Interviewer: The target is a DUF1320 domain-containing protein from Sulfitobacter.

Target sequence: MTYATVDDLKQTIPNRDLALLTDFDGAGDTVDDSRLEAALRDGTAEVNGMISKVVALPLDNPPDMLRVACRDIAIHRLYANAGRVTETQQKLRDAAMSYLRMIRDGKVSIGDSEGGAEVEASEGAMTIEGPERVFTRDSLRRF

Starting minibinder: SSSSSSSKKELLELFEKIYEIYLEAFREEAEEAKDDGDYEEFLPNAKNRMEEFDSAFDKALNQ

Designer: All structures and binding effects here are predicted by computation, not measured in a laboratory.

Interviewer: Is binding impaired by E28L/D36E?

Designer: No, it's predicted to be preserved. Binder E28 only grazes target T88, and leucine there finds no lasting partner. At binder position 36, the longer glutamate turns a faint contact with target R16 into a salt bridge. That brings no net gain, so the starting design remains the parent.

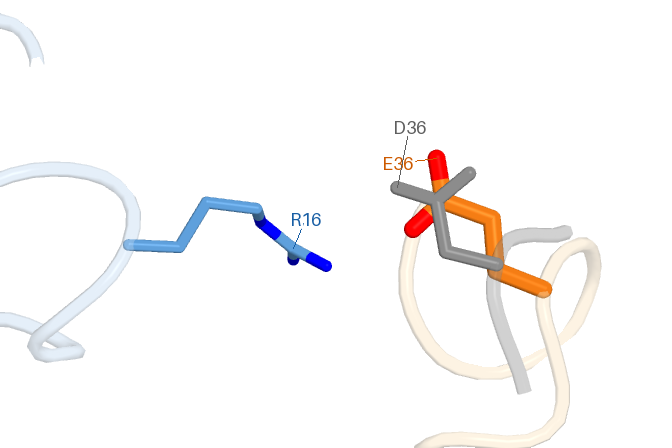
Binder mutation D36E beside target R16, with the old side chain gray, the new one orange and target residues blue. In every panel, a dashed line is a polar contact in that particular model; the text follows the consensus of the predictions, so the two can differ.

Interviewer: Where does D54E/D58K land relative to the parent?

Designer: On par, in the predictions. Binder D54 skims target P131 and F135, and glutamate skims F135 and L140 instead. Binder position 58 makes no consistent contact with either charge. Both seem too peripheral to matter much, and the parent stays.

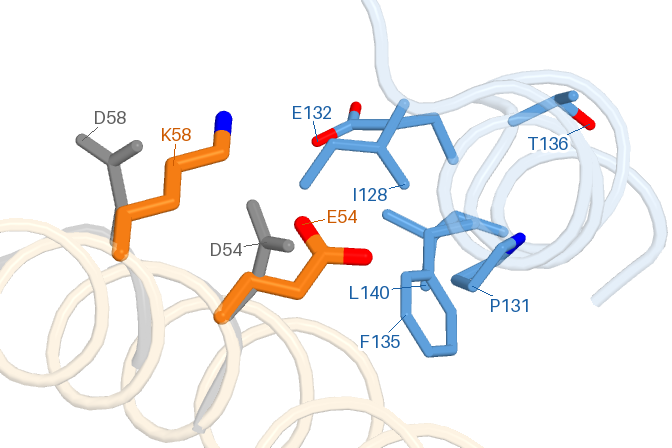
Binder mutations D54E/D58K with target I128, P131, E132, F135, T136 and L140.

Interviewer: Does A30P/F57L compromise recognition of the target?

Designer: Yes, predicted recognition is compromised. In the parent, binder A30 lightly contacts target F143, and binder F57 does the same with target M65. The mutant cannot be placed reliably, so I can't describe its contacts. Proline may disrupt the first helix, since it lacks a backbone NH, but the leucine could contribute too.

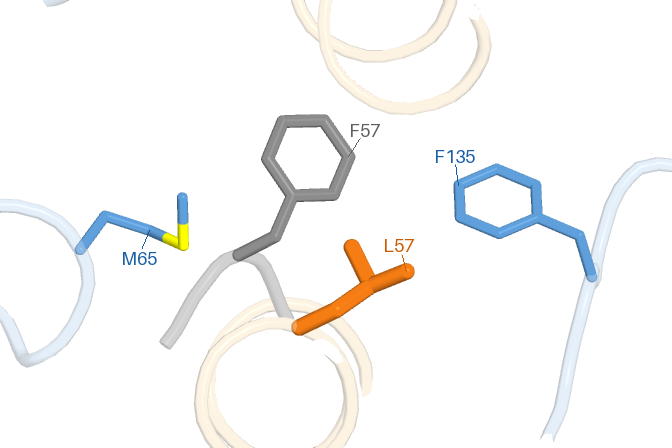
Binder mutation F57L with target M65 and F135.

Interviewer: Would you estimate that K59Y improves, impairs or maintains binding?

Designer: It likely impairs it. Binder K59 forms a salt bridge with target D64, and with tyrosine there the prediction settles on no trustworthy arrangement. A neutral aromatic ring cannot replace that charge pairing, so I infer that a positive side chain matters here. We keep the lysine.

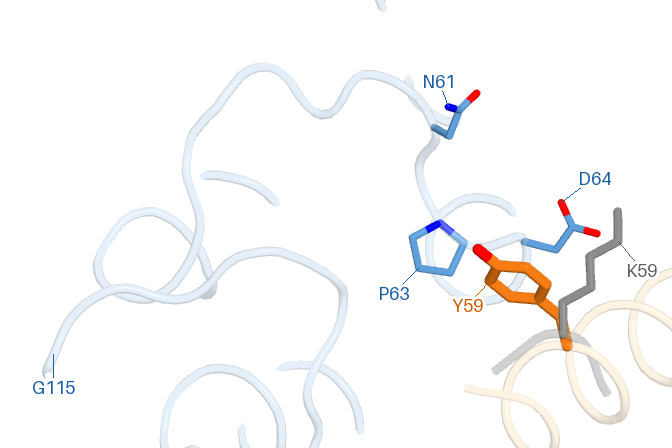
Binder mutation K59Y with target N61, P63, D64 and G115.

Interviewer: Is S7W/F26S affinity-enhancing, affinity-reducing or affinity-neutral?

Designer: Affinity-neutral, as modelled. Binder S7 brushes target M102 and K107, while tryptophan rests against K107. Binder position 26 still meets target F143 as a serine. The binder repositions, and its R49 loses both a salt bridge to target D72 and a potentially repulsive approach to target R71. Gains and losses may cancel, and the parent is unchanged.

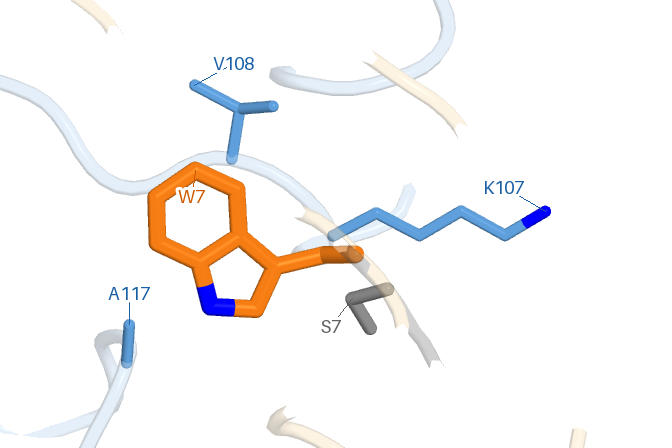
Binder mutation S7W with target K107, V108 and A117.

Interviewer: Does binding suffer with E41R/A56P?

Designer: Yes, it's predicted to be impaired. Binder E41 lies against target P14 and hydrogen-bonds to the backbone of target N15, while binder A56 nestles against target D64 and M65. The mutant has no dependable placement. Either the charge reversal or a proline within the second helix could be responsible.

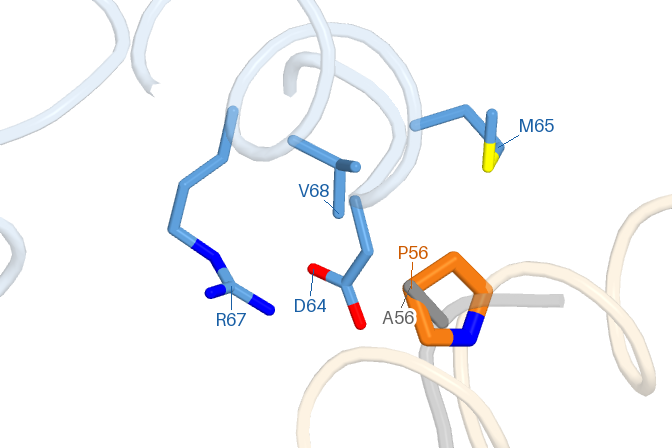
Binder mutation A56P with target D64, M65, R67 and V68.

Interviewer: How does L11I/A56G compare with the parent?

Designer: It's predicted to fall far below it. Binder L11 fits against target Y99, M102 and V108, and binder A56 against D64 and M65. No credible complex emerges for the mutant. Isoleucine branches closer to the backbone and may fit that hydrophobic patch poorly, while glycine removes a methyl group and loosens helices. I can't divide the blame.

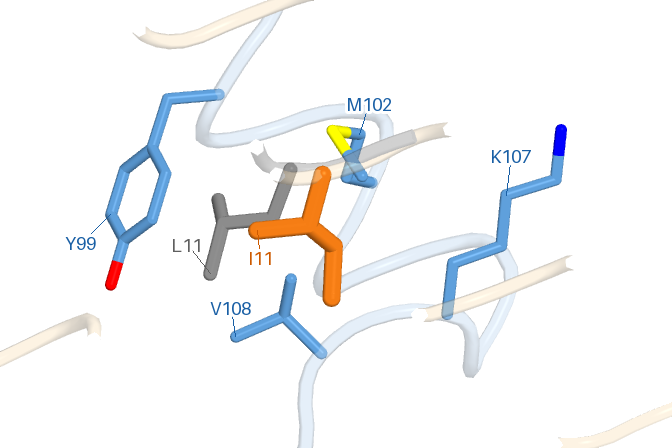
Binder mutation L11I, laid onto the parent's pose, with target Y99, M102, K107 and V108.

Interviewer: Is recognition compromised by I21L?

Designer: No, predicted recognition improves. Both side chains lie against target K91 and L92, but the binder settles differently. Its Y22 now leans on target D72 and its N48 on target Q11, while its A25 eases away from target T88. Leucine's shape and greater helix preference may allow a better seating. This mutant becomes the parent.

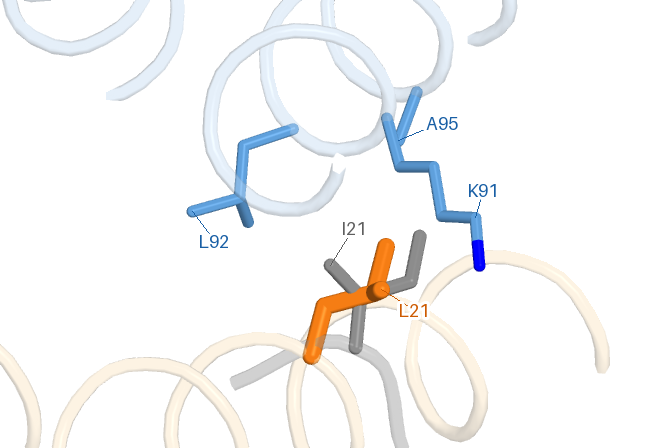
Binder mutation I21L with target K91, L92 and A95.

Interviewer: What's your estimate for R27M/K59R?

Designer: It likely maintains binding. Binder position 27 touches target F143 as either arginine or methionine, and R59 keeps the salt bridge to target D64. Alongside the tyrosine result, that suggests position 59 needs positive charge more than lysine specifically. Neither mutation is carried forward.

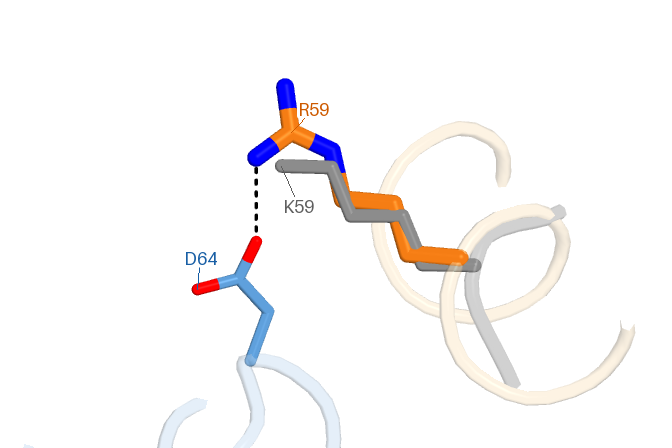
Binder mutation K59R with target D64.

Interviewer: How would you categorise L12F/N48R?

Designer: As affinity-neutral in the predictions. Binder position 12 stays out of the interface. Arginine at 48 keeps asparagine's contact and backbone hydrogen bond with target Q11, and adds a bond to its side chain. As the binder moves, its E32 and D58 pair with target R16 and R133 respectively, but its N45 leaves target T12, I13 and P14. It looks like an even trade, so the parent stands.

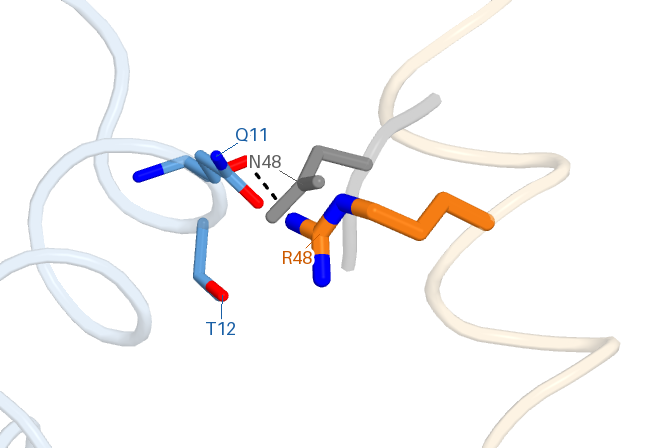
Binder mutation N48R with target Q11 and T12.

Interviewer: Is binding impaired by A25H/N48T?

Designer: Yes, the prediction is weaker binding. Binder A25 grazes target T88 and L92, and histidine grazes only T88. Threonine at 48 loses the hold on target Q11 that asparagine and arginine both manage, perhaps for lack of reach. The binder also slips, separating its E10, E28 and N45 from target K107, T88 and I13 respectively. Either mutation could contribute.

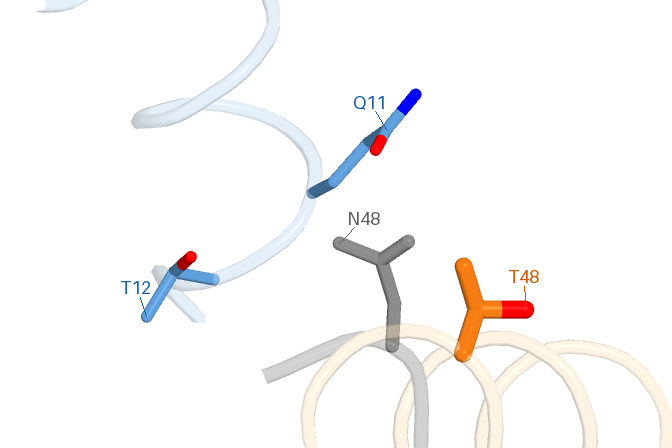
Binder mutation N48T with target Q11 and T12.

Interviewer: Where does A56F land?

Designer: Below the parent in predicted binding. The ring keeps alanine's contacts with target D64 and M65 and also reaches V68. But the binder is displaced, and its N45 comes away from target T12, I13 and P14. I infer that extra bulk here spoils the seating farther along the helix.

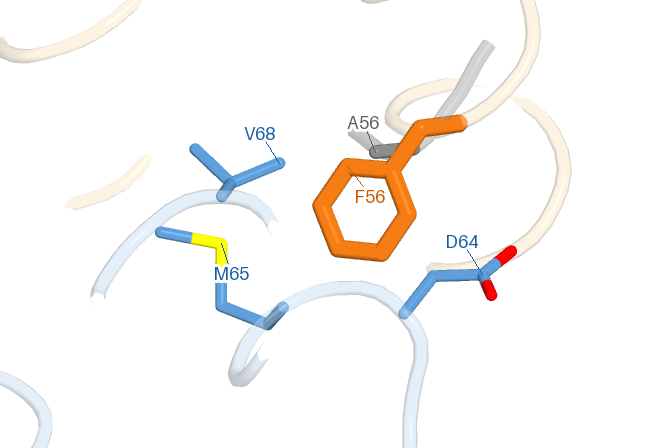
Binder mutation A56F with target D64, M65 and V68.

Interviewer: Does E41N/E52D compromise recognition?

Designer: No, recognition is predicted to improve. Binder E41 by now only skims target P14, N15 and R16, and asparagine skims just P14. Binder E52 pairs with target R67, whereas the shorter aspartate bridges both R67 and R71. Binder Y19, D38 and M50 gain contact with target F135, R16 and L140 respectively, though binder N48 no longer rests on Q11. The added charge pairing is a plausible cause, but it isn't isolated. Both mutations enter the parent.

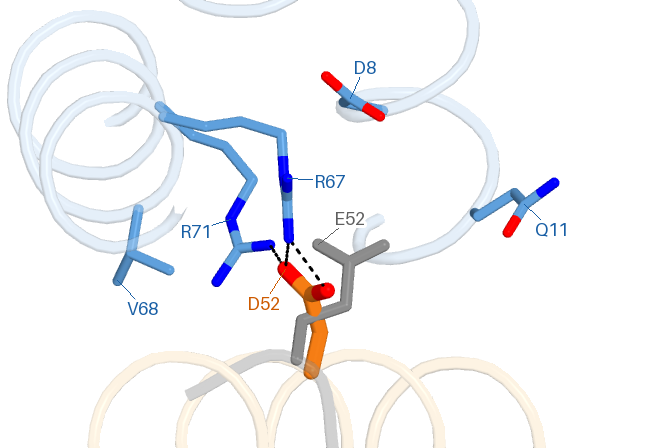
Binder mutation E52D with target D8, Q11, R67, V68 and R71.

Interviewer: Should S7A/F42L improve, impair or maintain binding?

Designer: It likely improves it. Binder position 7 touches target K107 before and after, and L42 sits against target P14, where phenylalanine only brushed P14 and F143. The binder readjusts: its E29 meets P14, its E32 pairs with target R16, and its D38 bonds to R16's backbone. Binder N45 gives up contacts with target K10, I13 and P14. Leucine may fit the proline better, and alanine may steady the helix. Both are carried forward.

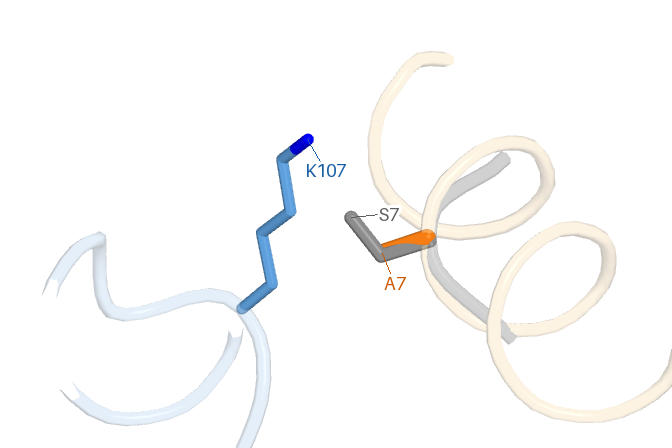
Binder mutation S7A beside target K107, with the old binder laid onto the new pose.

Interviewer: Which category does S2N/S3M fall into?

Designer: Affinity-enhancing, by prediction. Neither serine in this binder loop holds on to the target. N2 now brushes target V119 and E120, and M3 brushes K107 and V108. With some repositioning, binder Y22 gains a hydrogen bond to target R71, binder E32 moves away from the similarly charged target D17, and binder D38 loses its backbone bond to R16. The loop's light contacts hardly explain the gain alone. This is the new parent.

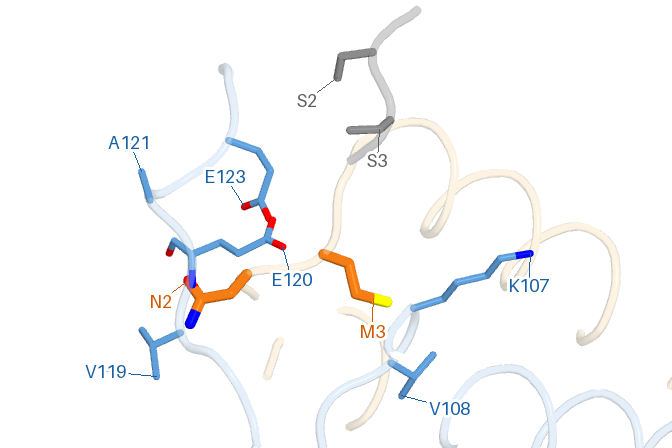
Binder mutations S2N/S3M, the old binder laid onto the new pose, with target K107, V108, V119, E120, A121 and E123.

Interviewer: Does N45L impair binding?

Designer: No, modelled binding is preserved. Binder N45 touches target Q11 and T12 and hydrogen-bonds to the backbone of I13. Leucine cannot make that bond and keeps only Q11. The binder moves and gains a salt bridge from its D54 to target R137, which may compensate. We retain the asparagine.

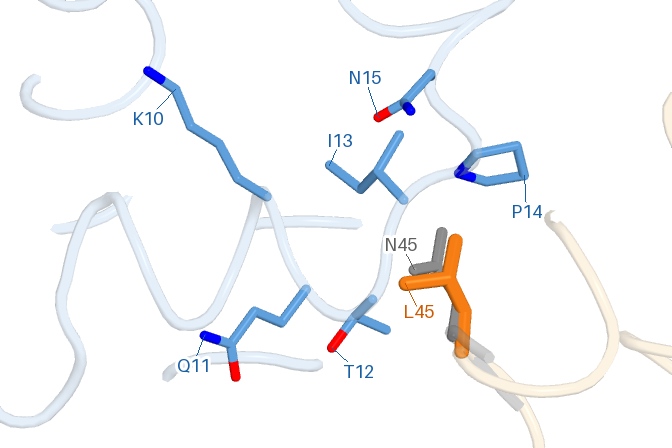
Binder mutation N45L with target K10, Q11, T12, I13, P14 and N15.

Interviewer: Where does I18M/F57E stand against the parent?

Designer: Below it, in the predictions. Binder position 18 still rests on target A95, and 57 still just grazes target M65. The binder shifts, and its L23 loses target F143. Those contacts explain little, though swapping a hydrophobic ring for a charge beside a methionine could be unfavorable.

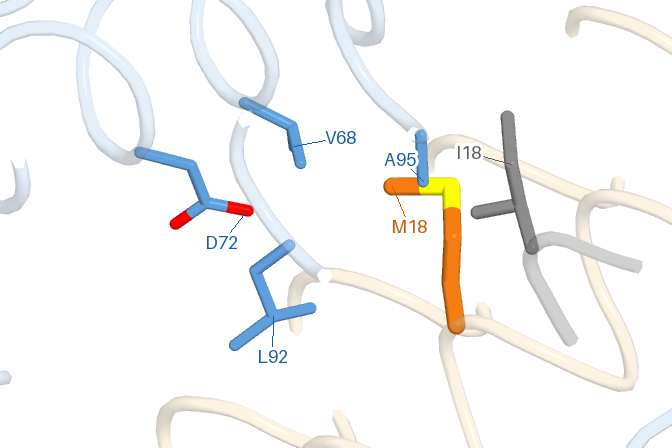
Binder mutation I18M with target V68, D72, L92 and A95.

Interviewer: And does I18M/S55A compromise recognition?

Designer: No, predicted recognition is unaffected. Binder M18 again meets target A95, and position 55 has no regular partner either way. The binder's Y22 loses its bond to target R71, and its E32 the bridge to R16, without evident cost. Methionine seems tolerated, which points toward F57E in the previous mutant without proving it. The parent stays.

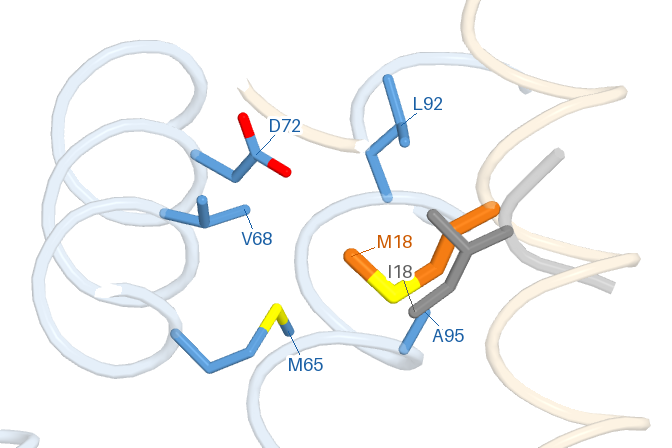
Binder mutation I18M with target M65, V68, D72, L92 and A95.

Interviewer: What would you expect from Y19Q/A56G?

Designer: It likely impairs binding. Binder Y19 lightly touches target F135, and glutamine loses that contact. Glycine at 56 only skims target D64 and M65, where alanine sits snugly. Binder E32 also drifts toward target D17, bringing negative charges together. Both mutants containing A56G fare badly, though each carries another mutation.

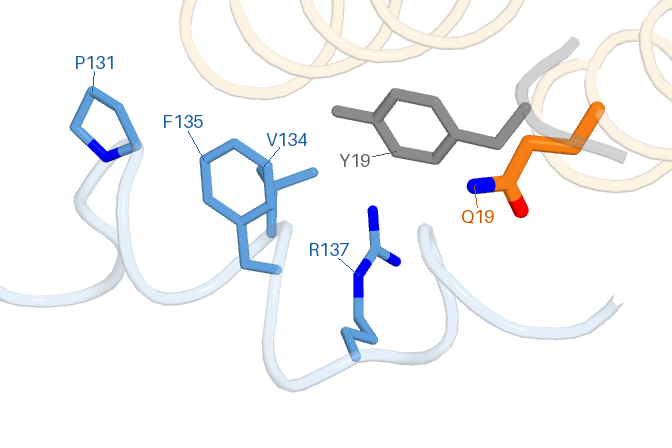
Binder mutation Y19Q with target P131, V134, F135 and R137.

Interviewer: Which design comes out best overall?

Designer: The one carrying S2N/S3M/S7A/I21L/E41N/F42L/E52D. Its predicted binding is far better than the starting design's, and its interface is modelled with confidence.

Final sequence: SNMSSSAKKELLELFEKIYELYLEAFREEAEEAKDDGDYENLLPNAKNRMEDFDSAFDKALNQ

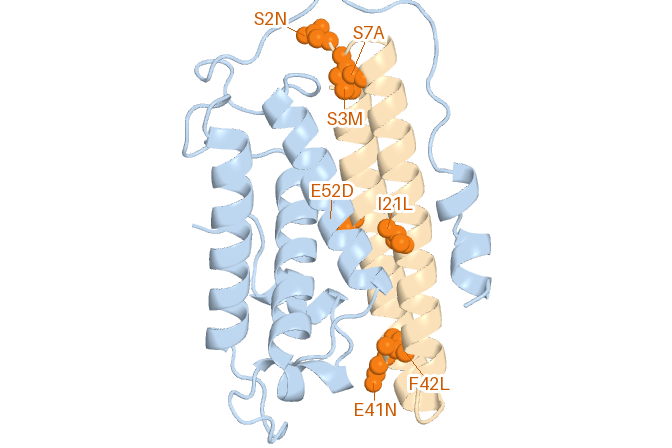
The final complex, with the target pale blue, the binder pale orange and side chains that differ from the start as orange spheres.

Interviewer: What does this target want from a binder?

Designer: The predictions favor a hydrophobic strip along the first helix. Binder L11, L14 and I18 cover the target patch formed by A95, S98, Y99, M102 and V108. Leucine at 21, against target K91 and L92, is the one gain traced to a single mutation. Binder Y22 adds hydrogen bonds to target R71 and D72. Other hydrophobic contacts join binder L23, F26 and L43 to target F143, binder L42 to P14, binder M50 to F135 and binder F53 to M65.

Around these, they favor complementary charges: binder D52 against target R67 and R71, binder E32 and D38 against R16, binder E10 against K107, binder R49 against D72, and lysine or arginine at 59 against D64. Binder position 56 does best as alanine, and 48 seems to suit a polar side chain able to reach target Q11.

The predictions disfavor bulk at binder position 56 and tyrosine at 59. With less certainty, since the mutations come in pairs, they also disfavor helical prolines, glycine at 56, isoleucine at 11 and replacing F57. An added contact is no guarantee of better predicted binding, because the whole binder can move and lose its grip elsewhere.